Nanobody variants against a bacterial DUF3795 protein

A tyrosine stands on one helix of the target, a bacterial DUF3795 domain-containing protein, at a site that mixes oily side chains with charged ones. The binder is a nanobody. Every structure and outcome here is computed, and none has been checked by measurement.

Target sequence: MGGERIVAYCGVVCNKCPAYIATQKNDDNMRRDIAKRWSEMYGSEIKPEYVNCDGCNTESERRIDFTNQCQIRLCGMAKDIPNCAFCDDYPCDKLDEIFKSNPTSKNTLDEIRNR

Starting nanobody: EVQLQASGGGLVQAGGSLRLSCAASGRISAPYITAWFRQAPGKEREFVTAIMSFGDATSYTDSVKGRFTISRDNAKNTVYLEMNSLKPEDTAVYYCATQLFLPEQGPITPENALYWGQGTQVTVSS

Predicted starting complex, target first:
Amino acid sequence: MGGERIVAYCGVVCNKCPAYIATQKNDDNMRRDIAKRWSEMYGSEIKPEYVNCDGCNTESERRIDFTNQCQIRLCGMAKDIPNCAFCDDYPCDKLDEIFKSNPTSKNTLDEIRNR
Amino acid sequence: EVQLQASGGGLVQAGGSLRLSCAASGRISAPYITAWFRQAPGKEREFVTAIMSFGDATSYTDSVKGRFTISRDNAKNTVYLEMNSLKPEDTAVYYCATQLFLPEQGPITPENALYWGQGTQVTVSS
Repeated sequence: MGGERIVAYCGVVCNKCPAYIATQKNDDNMRRDIAKRWSEMYGSEIKPEYVNCDGCNTESERRIDFTNQCQIRLCGMAKDIPNCAFCDDYPCDKLDEIFKSNPTSKNTLDEIRNR
Repeated sequence: EVQLQASGGGLVQAGGSLRLSCAASGRISAPYITAWFRQAPGKEREFVTAIMSFGDATSYTDSVKGRFTISRDNAKNTVYLEMNSLKPEDTAVYYCATQLFLPEQGPITPENALYWGQGTQVTVSS
């Protein structure tokens, strides 16, 4: 396992995300493959140049566009916390759907809180 | 917890039109997909159309392309399905459902949906 784990506000581990990996490696072949899968999945032409993401809790401008509208990210930024495990209101109902869809995210945040 | 309320069904003659609504109570904090599924008697629930909560991305099953249009009104937290040129084969209970946008999850399915609305009956007479 290279490097330290990069944890999004909602508990998703960015190190395992194909878009994050392609961005860190600057690998245009990976970007093309991901763009093809996303285009097939969502019925839109998504170009490889769009597949850039340094993670949603970084200062980088290289993020997937939907992160600009994610209320979990916006809340964490406003509170100036590293992720939701550091929030006094944890767990809050903004995380409900993420935890249902991706239980690993909840386990990650709970682990961080118990340290 | 989000609740979905599907409405707008009814009885219509072949060739007619209907507009369905899927109104959500509460908000999903992450990007998501809203889809319509339908179930005719004795058949499995099948995908009809979907729209993302962001951008203009939509998808349609082949049998409804050109006849059905999905759209959303963010201010009303509501997704619409305009059904035109209706056929008797479109007769079914129509359900709306949501799932998060997770790039590794793939398209929304009956098995991965997070929330379901109660159905609204669409009946197309010949």

Numbering runs sequentially along each chain, without an antibody scheme. All replacements are in the binder. Each variant is compared with the working design, the best so far, which changes only where stated.

If the working design acquires phenylalanine 101 to glutamine and leucine 114 to proline, which way does binding move? Prediction: far downward. These CDR3 residues lie against target Tyr42 and Phe66, and Glu97 and Lys100, respectively. The variant has no reliable pose. Losing an aromatic contact or constraining the backbone could each be responsible.

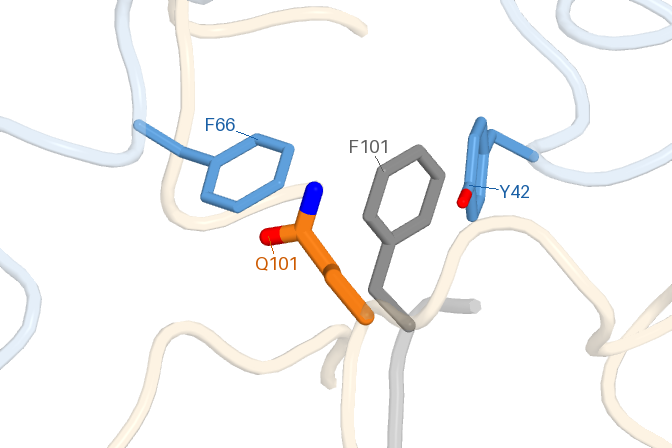
Phenylalanine 101 to glutamine beside target Tyr42 and Phe66, with the old side chain gray, the new one orange and target residues blue. These views use one predicted model apiece and draw its polar contacts as dashes; the text follows the consensus of the predictions, so the two can differ.

Should we expect alanine 30 to serine to improve the binder? Prediction: no meaningful change. In CDR1, alanine rests on target Ile98, whereas serine only grazes Cys70, Ile72 and Ile98. Binder Ala57 also loses contact with target Tyr42, apparently at little cost.

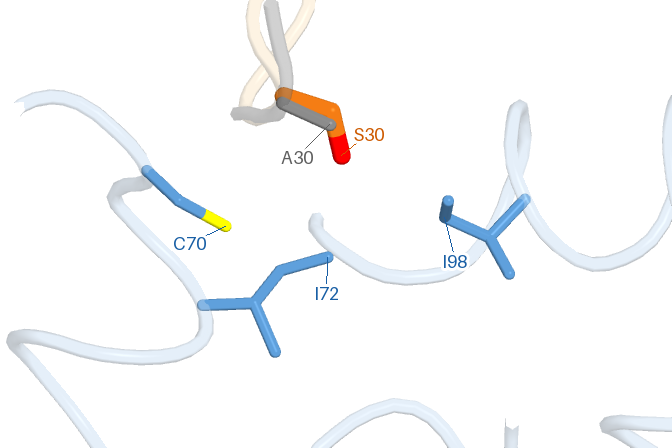
Alanine 30 to serine, with target Cys70, Ile72 and Ile98.

Would serine 29 to leucine with alanine 57 to glycine raise or lower binding? Prediction: lower it sharply. In CDR1, Ser29 makes a backbone-to-backbone hydrogen bond with target Gln71 and touches Lys94; in CDR2, Ala57 meets target Tyr42. The variant cannot be placed with confidence, and this pair alone cannot apportion blame.

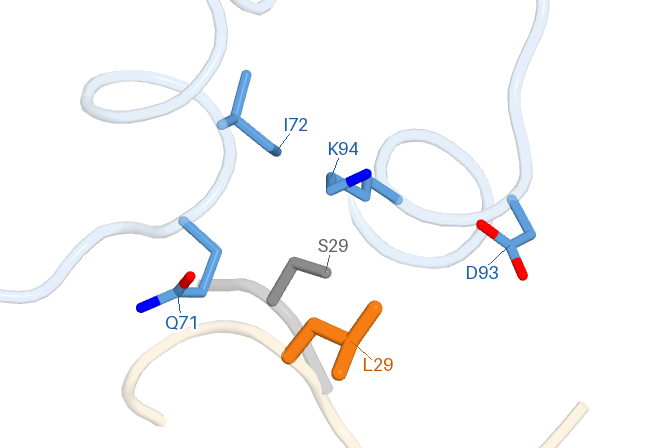
Serine 29 to leucine, with target Gln71, Ile72, Asp93 and Lys94.

What would you anticipate from tyrosine 115 to glutamate? Prediction: a decline in binding. This CDR3 tyrosine both hydrogen-bonds to and leans on target Glu97. Glutamate leaves the pose uncertain, plausibly because it removes the ring and sets acid against acid.

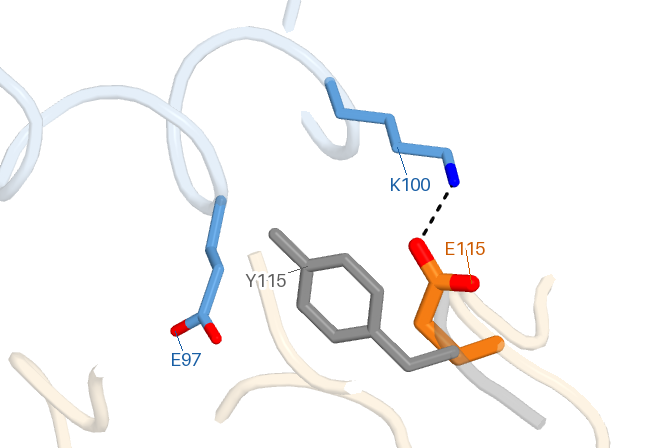
Tyrosine 115 to glutamate, with target Glu97 and Lys100.

Does serine 29 to leucine alone undermine the working design? Prediction: yes, binding weakens. Serine's contacts with target Gln71 and Lys94 give way to an unsettled pose, which does not reveal why. The loss is smaller than with Gly57 included, suggesting that glycine added to it there.

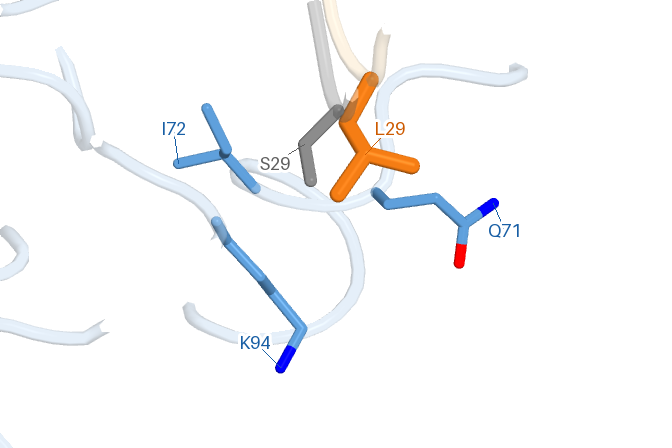
Serine 29 to leucine, with target Gln71, Ile72 and Lys94.

How is binding affected by isoleucine 28 to leucine? Prediction: negatively. This CDR1 isoleucine sits against target Glu97, and with leucine no dependable pose emerges. The two are equally large and similarly oily, so isoleucine's branching near the backbone may matter.

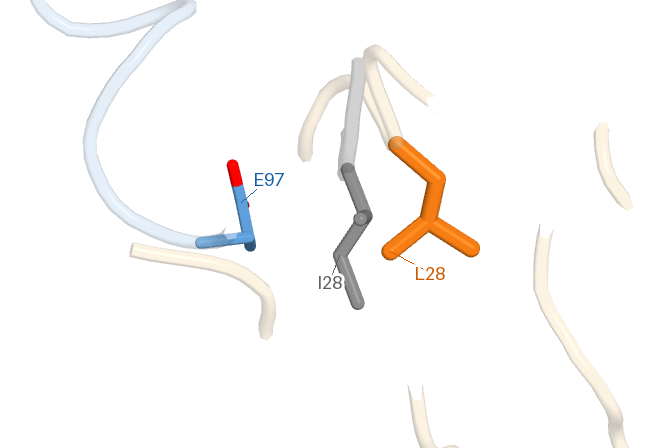
Isoleucine 28 to leucine, with target Glu97.

With leucine 100 to arginine and tyrosine 115 to lysine, where does binding go? Prediction: steeply down. In CDR3, Leu100 covers target Glu97 and Ile98, next to Tyr115's hydrogen bond with Glu97. Positive charges might seem suited to that acid, but the pose becomes uncertain, perhaps because they cannot replace the nonpolar packing.

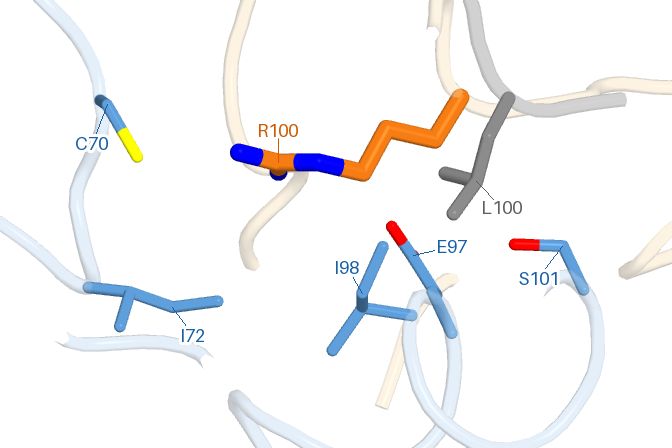
Leucine 100 to arginine, with target Cys70, Ile72, Glu97, Ile98 and Ser101.

If we introduce serine 29 to alanine, should the binder improve? Prediction: yes, greatly. Alanine keeps the backbone bond to target Gln71 and the Lys94 contact, and adds packing against Ile72. Shedding a hydroxyl beside that oily side chain may help. This variant becomes the working design.

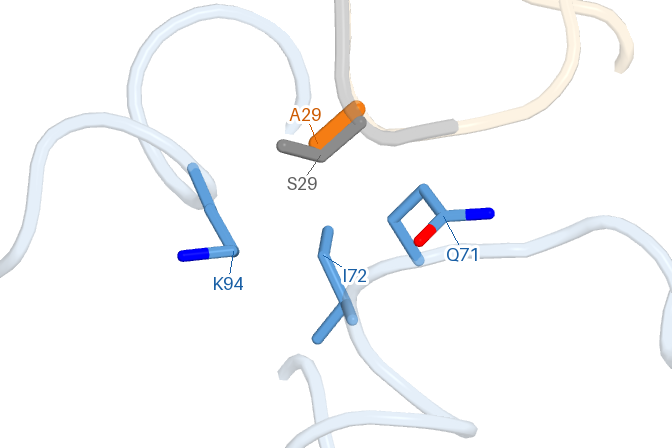
Serine 29 to alanine, with target Gln71, Ile72 and Lys94.

Would alanine 29 to serine with alanine 57 to glycine strengthen or weaken binding? Prediction: weaken it greatly. Ser29 still touches target Ile72 and Lys94 but loses the backbone bond to Gln71. Gly57 gives up target Tyr42 and merely brushes Glu45. Undoing the earlier gain probably accounts for part of the drop.

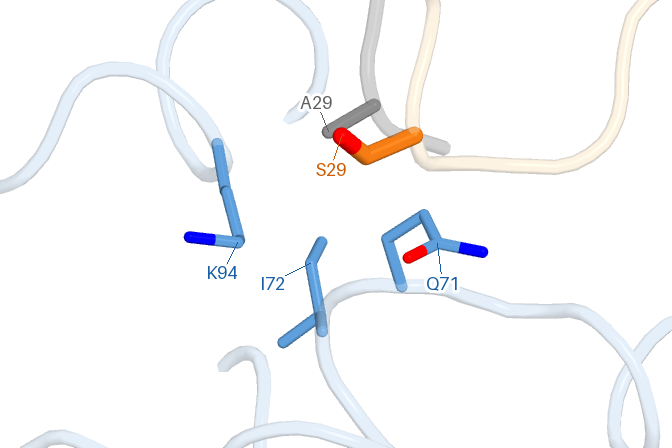
Alanine 29 to serine, with target Gln71, Ile72 and Lys94.

What might come of glutamine 105 to phenylalanine? Prediction: essentially no change in binding. This CDR3 glutamine has no steady partner, while phenylalanine reaches target Ser101. A small polar residue probably offers the ring little to grip.

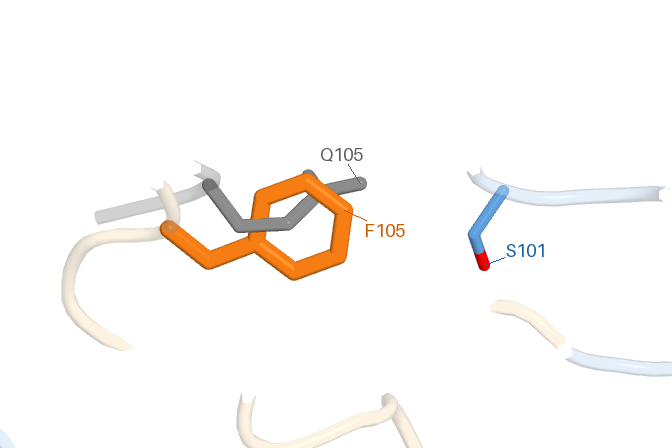
Glutamine 105 to phenylalanine, with target Ser101.

Does tyrosine 115 to aspartate undercut the working design? Prediction: yes, severely. The tyrosine now hydrogen-bonds to both target Glu97 and Lys100, and aspartate yields no trustworthy pose. As with glutamate, an acid seems a poor substitute beside Glu97, even with a lysine nearby.

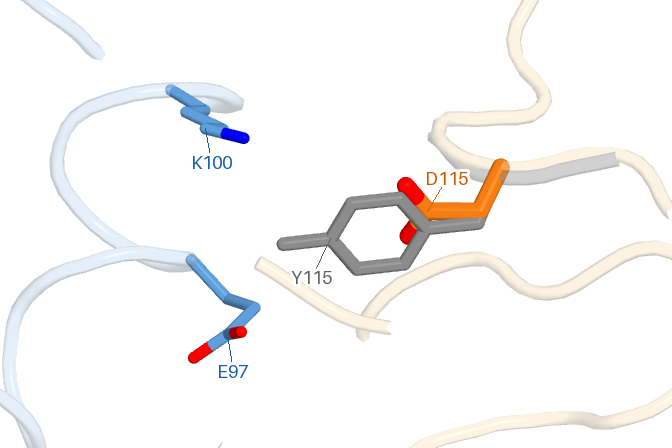
Tyrosine 115 to aspartate, laid onto the earlier design's pose, with target Glu97 and Lys100.

How does binding respond to phenylalanine 101 to tyrosine with proline 103 to aspartate? Prediction: very negatively. In CDR3, Phe101 nestles among target Trp38, Met41, Tyr42 and Phe66, and Pro103 meets Cys17, Trp38 and Phe66. The variant finds no firm placement. Both replacements bring polar groups to an oily patch, a likely cost.

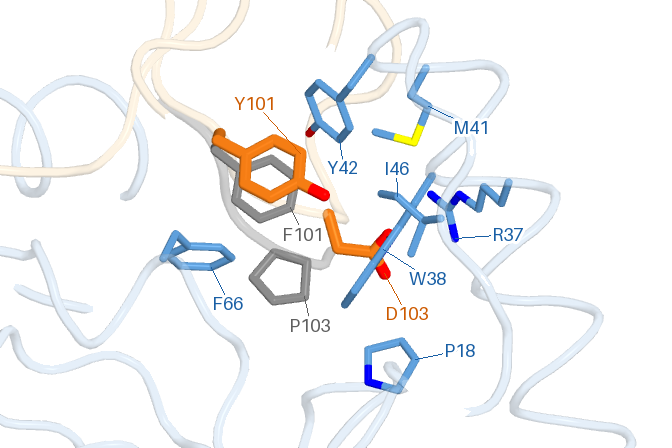
Proline 103 to aspartate and phenylalanine 101 to tyrosine, with target residues including Trp38, Met41, Tyr42 and Phe66.

Given alanine 29 to serine and methionine 52 to phenylalanine, which direction does binding take? Prediction: downward. Ser29 preserves alanine's contacts, and CDR2's Phe52 meets target Tyr42 as methionine did, though binder Phe101 loses target Met41. Contacts explain little here, and the return to serine could suffice.

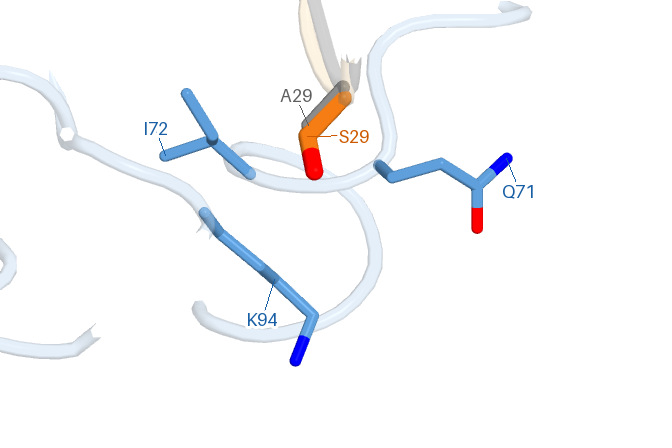
Alanine 29 to serine, with target Gln71, Ile72 and Lys94.

Should isoleucine 28 to arginine make a better binder? Prediction: no, expect a decline. Arginine keeps the packing on target Glu97 and adds a salt bridge to it. Binder Arg27 gains a bridge to target Asp93 but comes close to the like-charged Lys94. Meanwhile, binder Tyr115 loses its hydrogen bond to Glu97, binder Glu1 its bridge to target Lys100, and binder Phe54 its contact with target Gln69. The disruption apparently outweighs the gains.

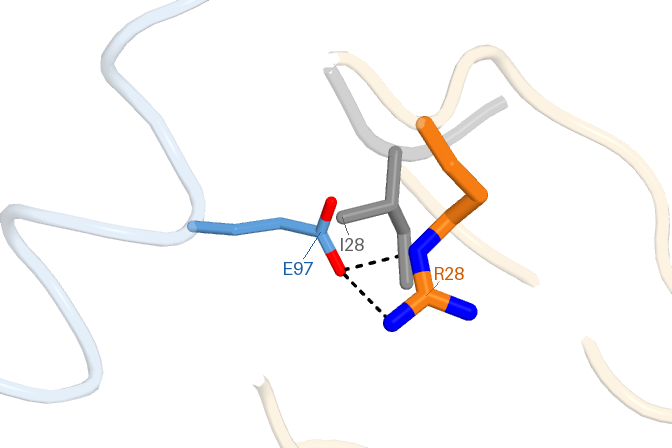
Isoleucine 28 to arginine, with target Glu97.

Would alanine 29 to tyrosine with isoleucine 33 to leucine raise or lower binding? Prediction: neither. Tyr29 keeps the backbone bond and the target Lys94 contact, resting on Gln71 instead of Ile72. Also in CDR1, Leu33 loses isoleucine's contact with target Tyr42. The effects may cancel, but position 29 evidently can hold a large residue.

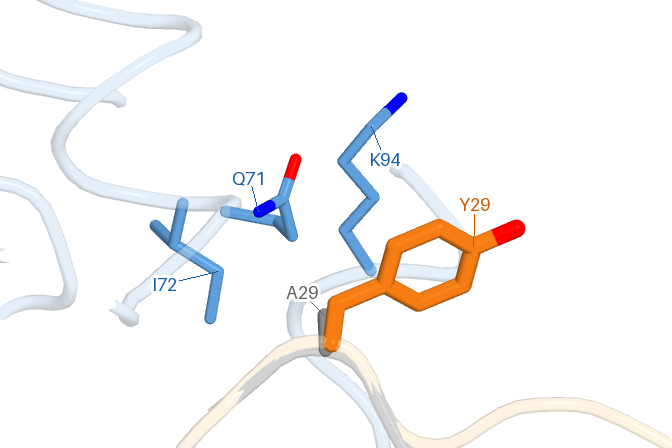
Alanine 29 to tyrosine, with target Gln71, Ile72 and Lys94.

What would you expect from alanine 29 to asparagine with phenylalanine 54 to leucine? Prediction: a large decline in binding. Ala29 holds target Gln71, Ile72 and Lys94, while CDR2's Phe54 lies on Phe66 and Gln69. No convincing pose remains, and either the new amide or the missing ring could be the cause.

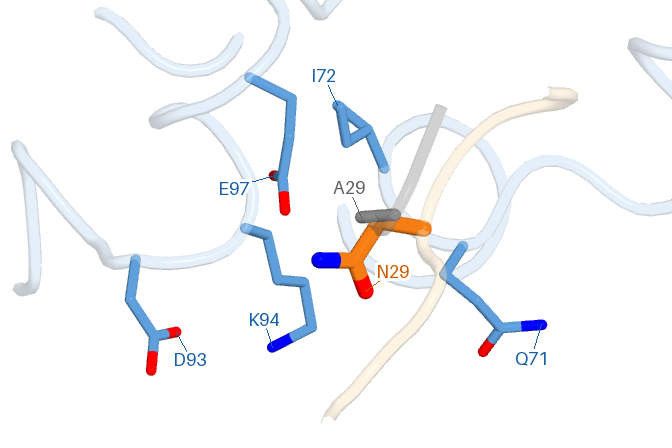
Alanine 29 to asparagine, with target Gln71, Ile72, Asp93, Lys94 and Glu97.

Does alanine 57 to glycine with phenylalanine 101 to valine undermine the working design? Prediction: no, it builds on it. Gly57 only skims target Tyr42, Gly43 and Ser44. Val101 keeps Tyr42 and Phe66 but releases Trp38 and Met41. Binder Pro31 gains target Gln69, while binder Ile33 and Ser59 leave Tyr42. A compact oily residue may let the loops settle better, though neither replacement is tested alone. Both enter the working design.

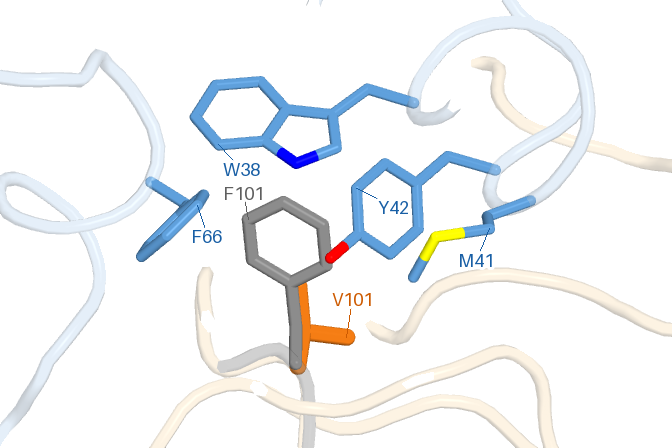
Phenylalanine 101 to valine, with target Trp38, Met41, Tyr42 and Phe66.

How is binding affected by alanine 30 to methionine with serine 59 to arginine? Prediction: positively. Met30 extends alanine's contact with target Ile98 to Ile72. In CDR2, where serine scarcely reached target Gly43, Arg59 hydrogen-bonds to the Glu40 backbone and lies along Met41, Tyr42 and Gly43. Binder Glu104 also gains target Pro18. Either longer side chain may help by filling unused space, and both are kept.

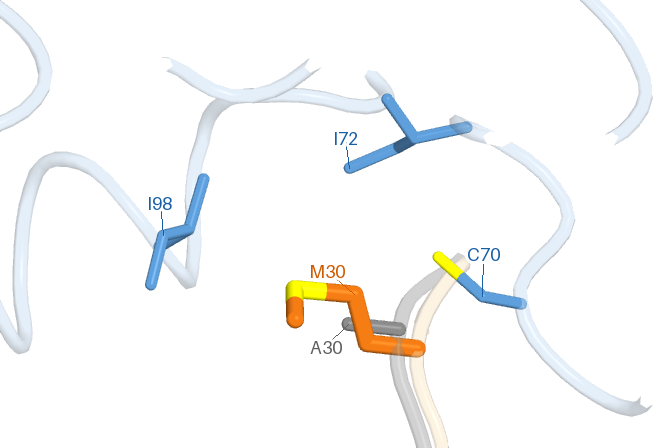
Alanine 30 to methionine, with target Cys70, Ile72 and Ile98.

This last variant is the best overall, carrying Ala29, Met30, Gly57, Arg59 and Val101. Its modelled interface is confident, and its predicted binding is far better than the starting design's.

Final nanobody: EVQLQASGGGLVQAGGSLRLSCAASGRIAMPYITAWFRQAPGKEREFVTAIMSFGDGTRYTDSVKGRFTISRDNAKNTVYLEMNSLKPEDTAVYYCATQLVLPEQGPITPENALYWGQGTQVTVSS

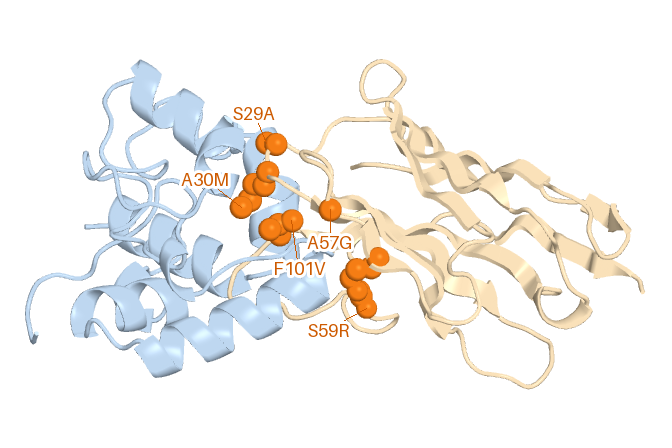
The final complex, with the target pale blue, the binder pale orange and side chains that differ from the start as orange spheres.

What does this target want from a binder? Around target Trp38, Tyr42 and Phe66, the predictions favor nonpolar side chains: binder Pro31, Met52, Phe54, Val101 and Pro103. At that patch's edge, they favor binder Arg59 reaching the target backbone, introduced together with Met30 against target Ile72 and Ile98. Alanine at binder position 29, its backbone bonded to target Gln71, gives the clearest single gain. Around target Glu97, they favor keeping binder Ile28, Leu100, Leu114 and Tyr115.

The predictions argue against acids at binder position 115, leucine or arginine at 28, and serine or leucine at 29. Polar residues at 101 and 103 also look unwise, although they appear only in paired replacements. Above all, the packing around target Glu97 seems worth more than an opposite charge placed beside it.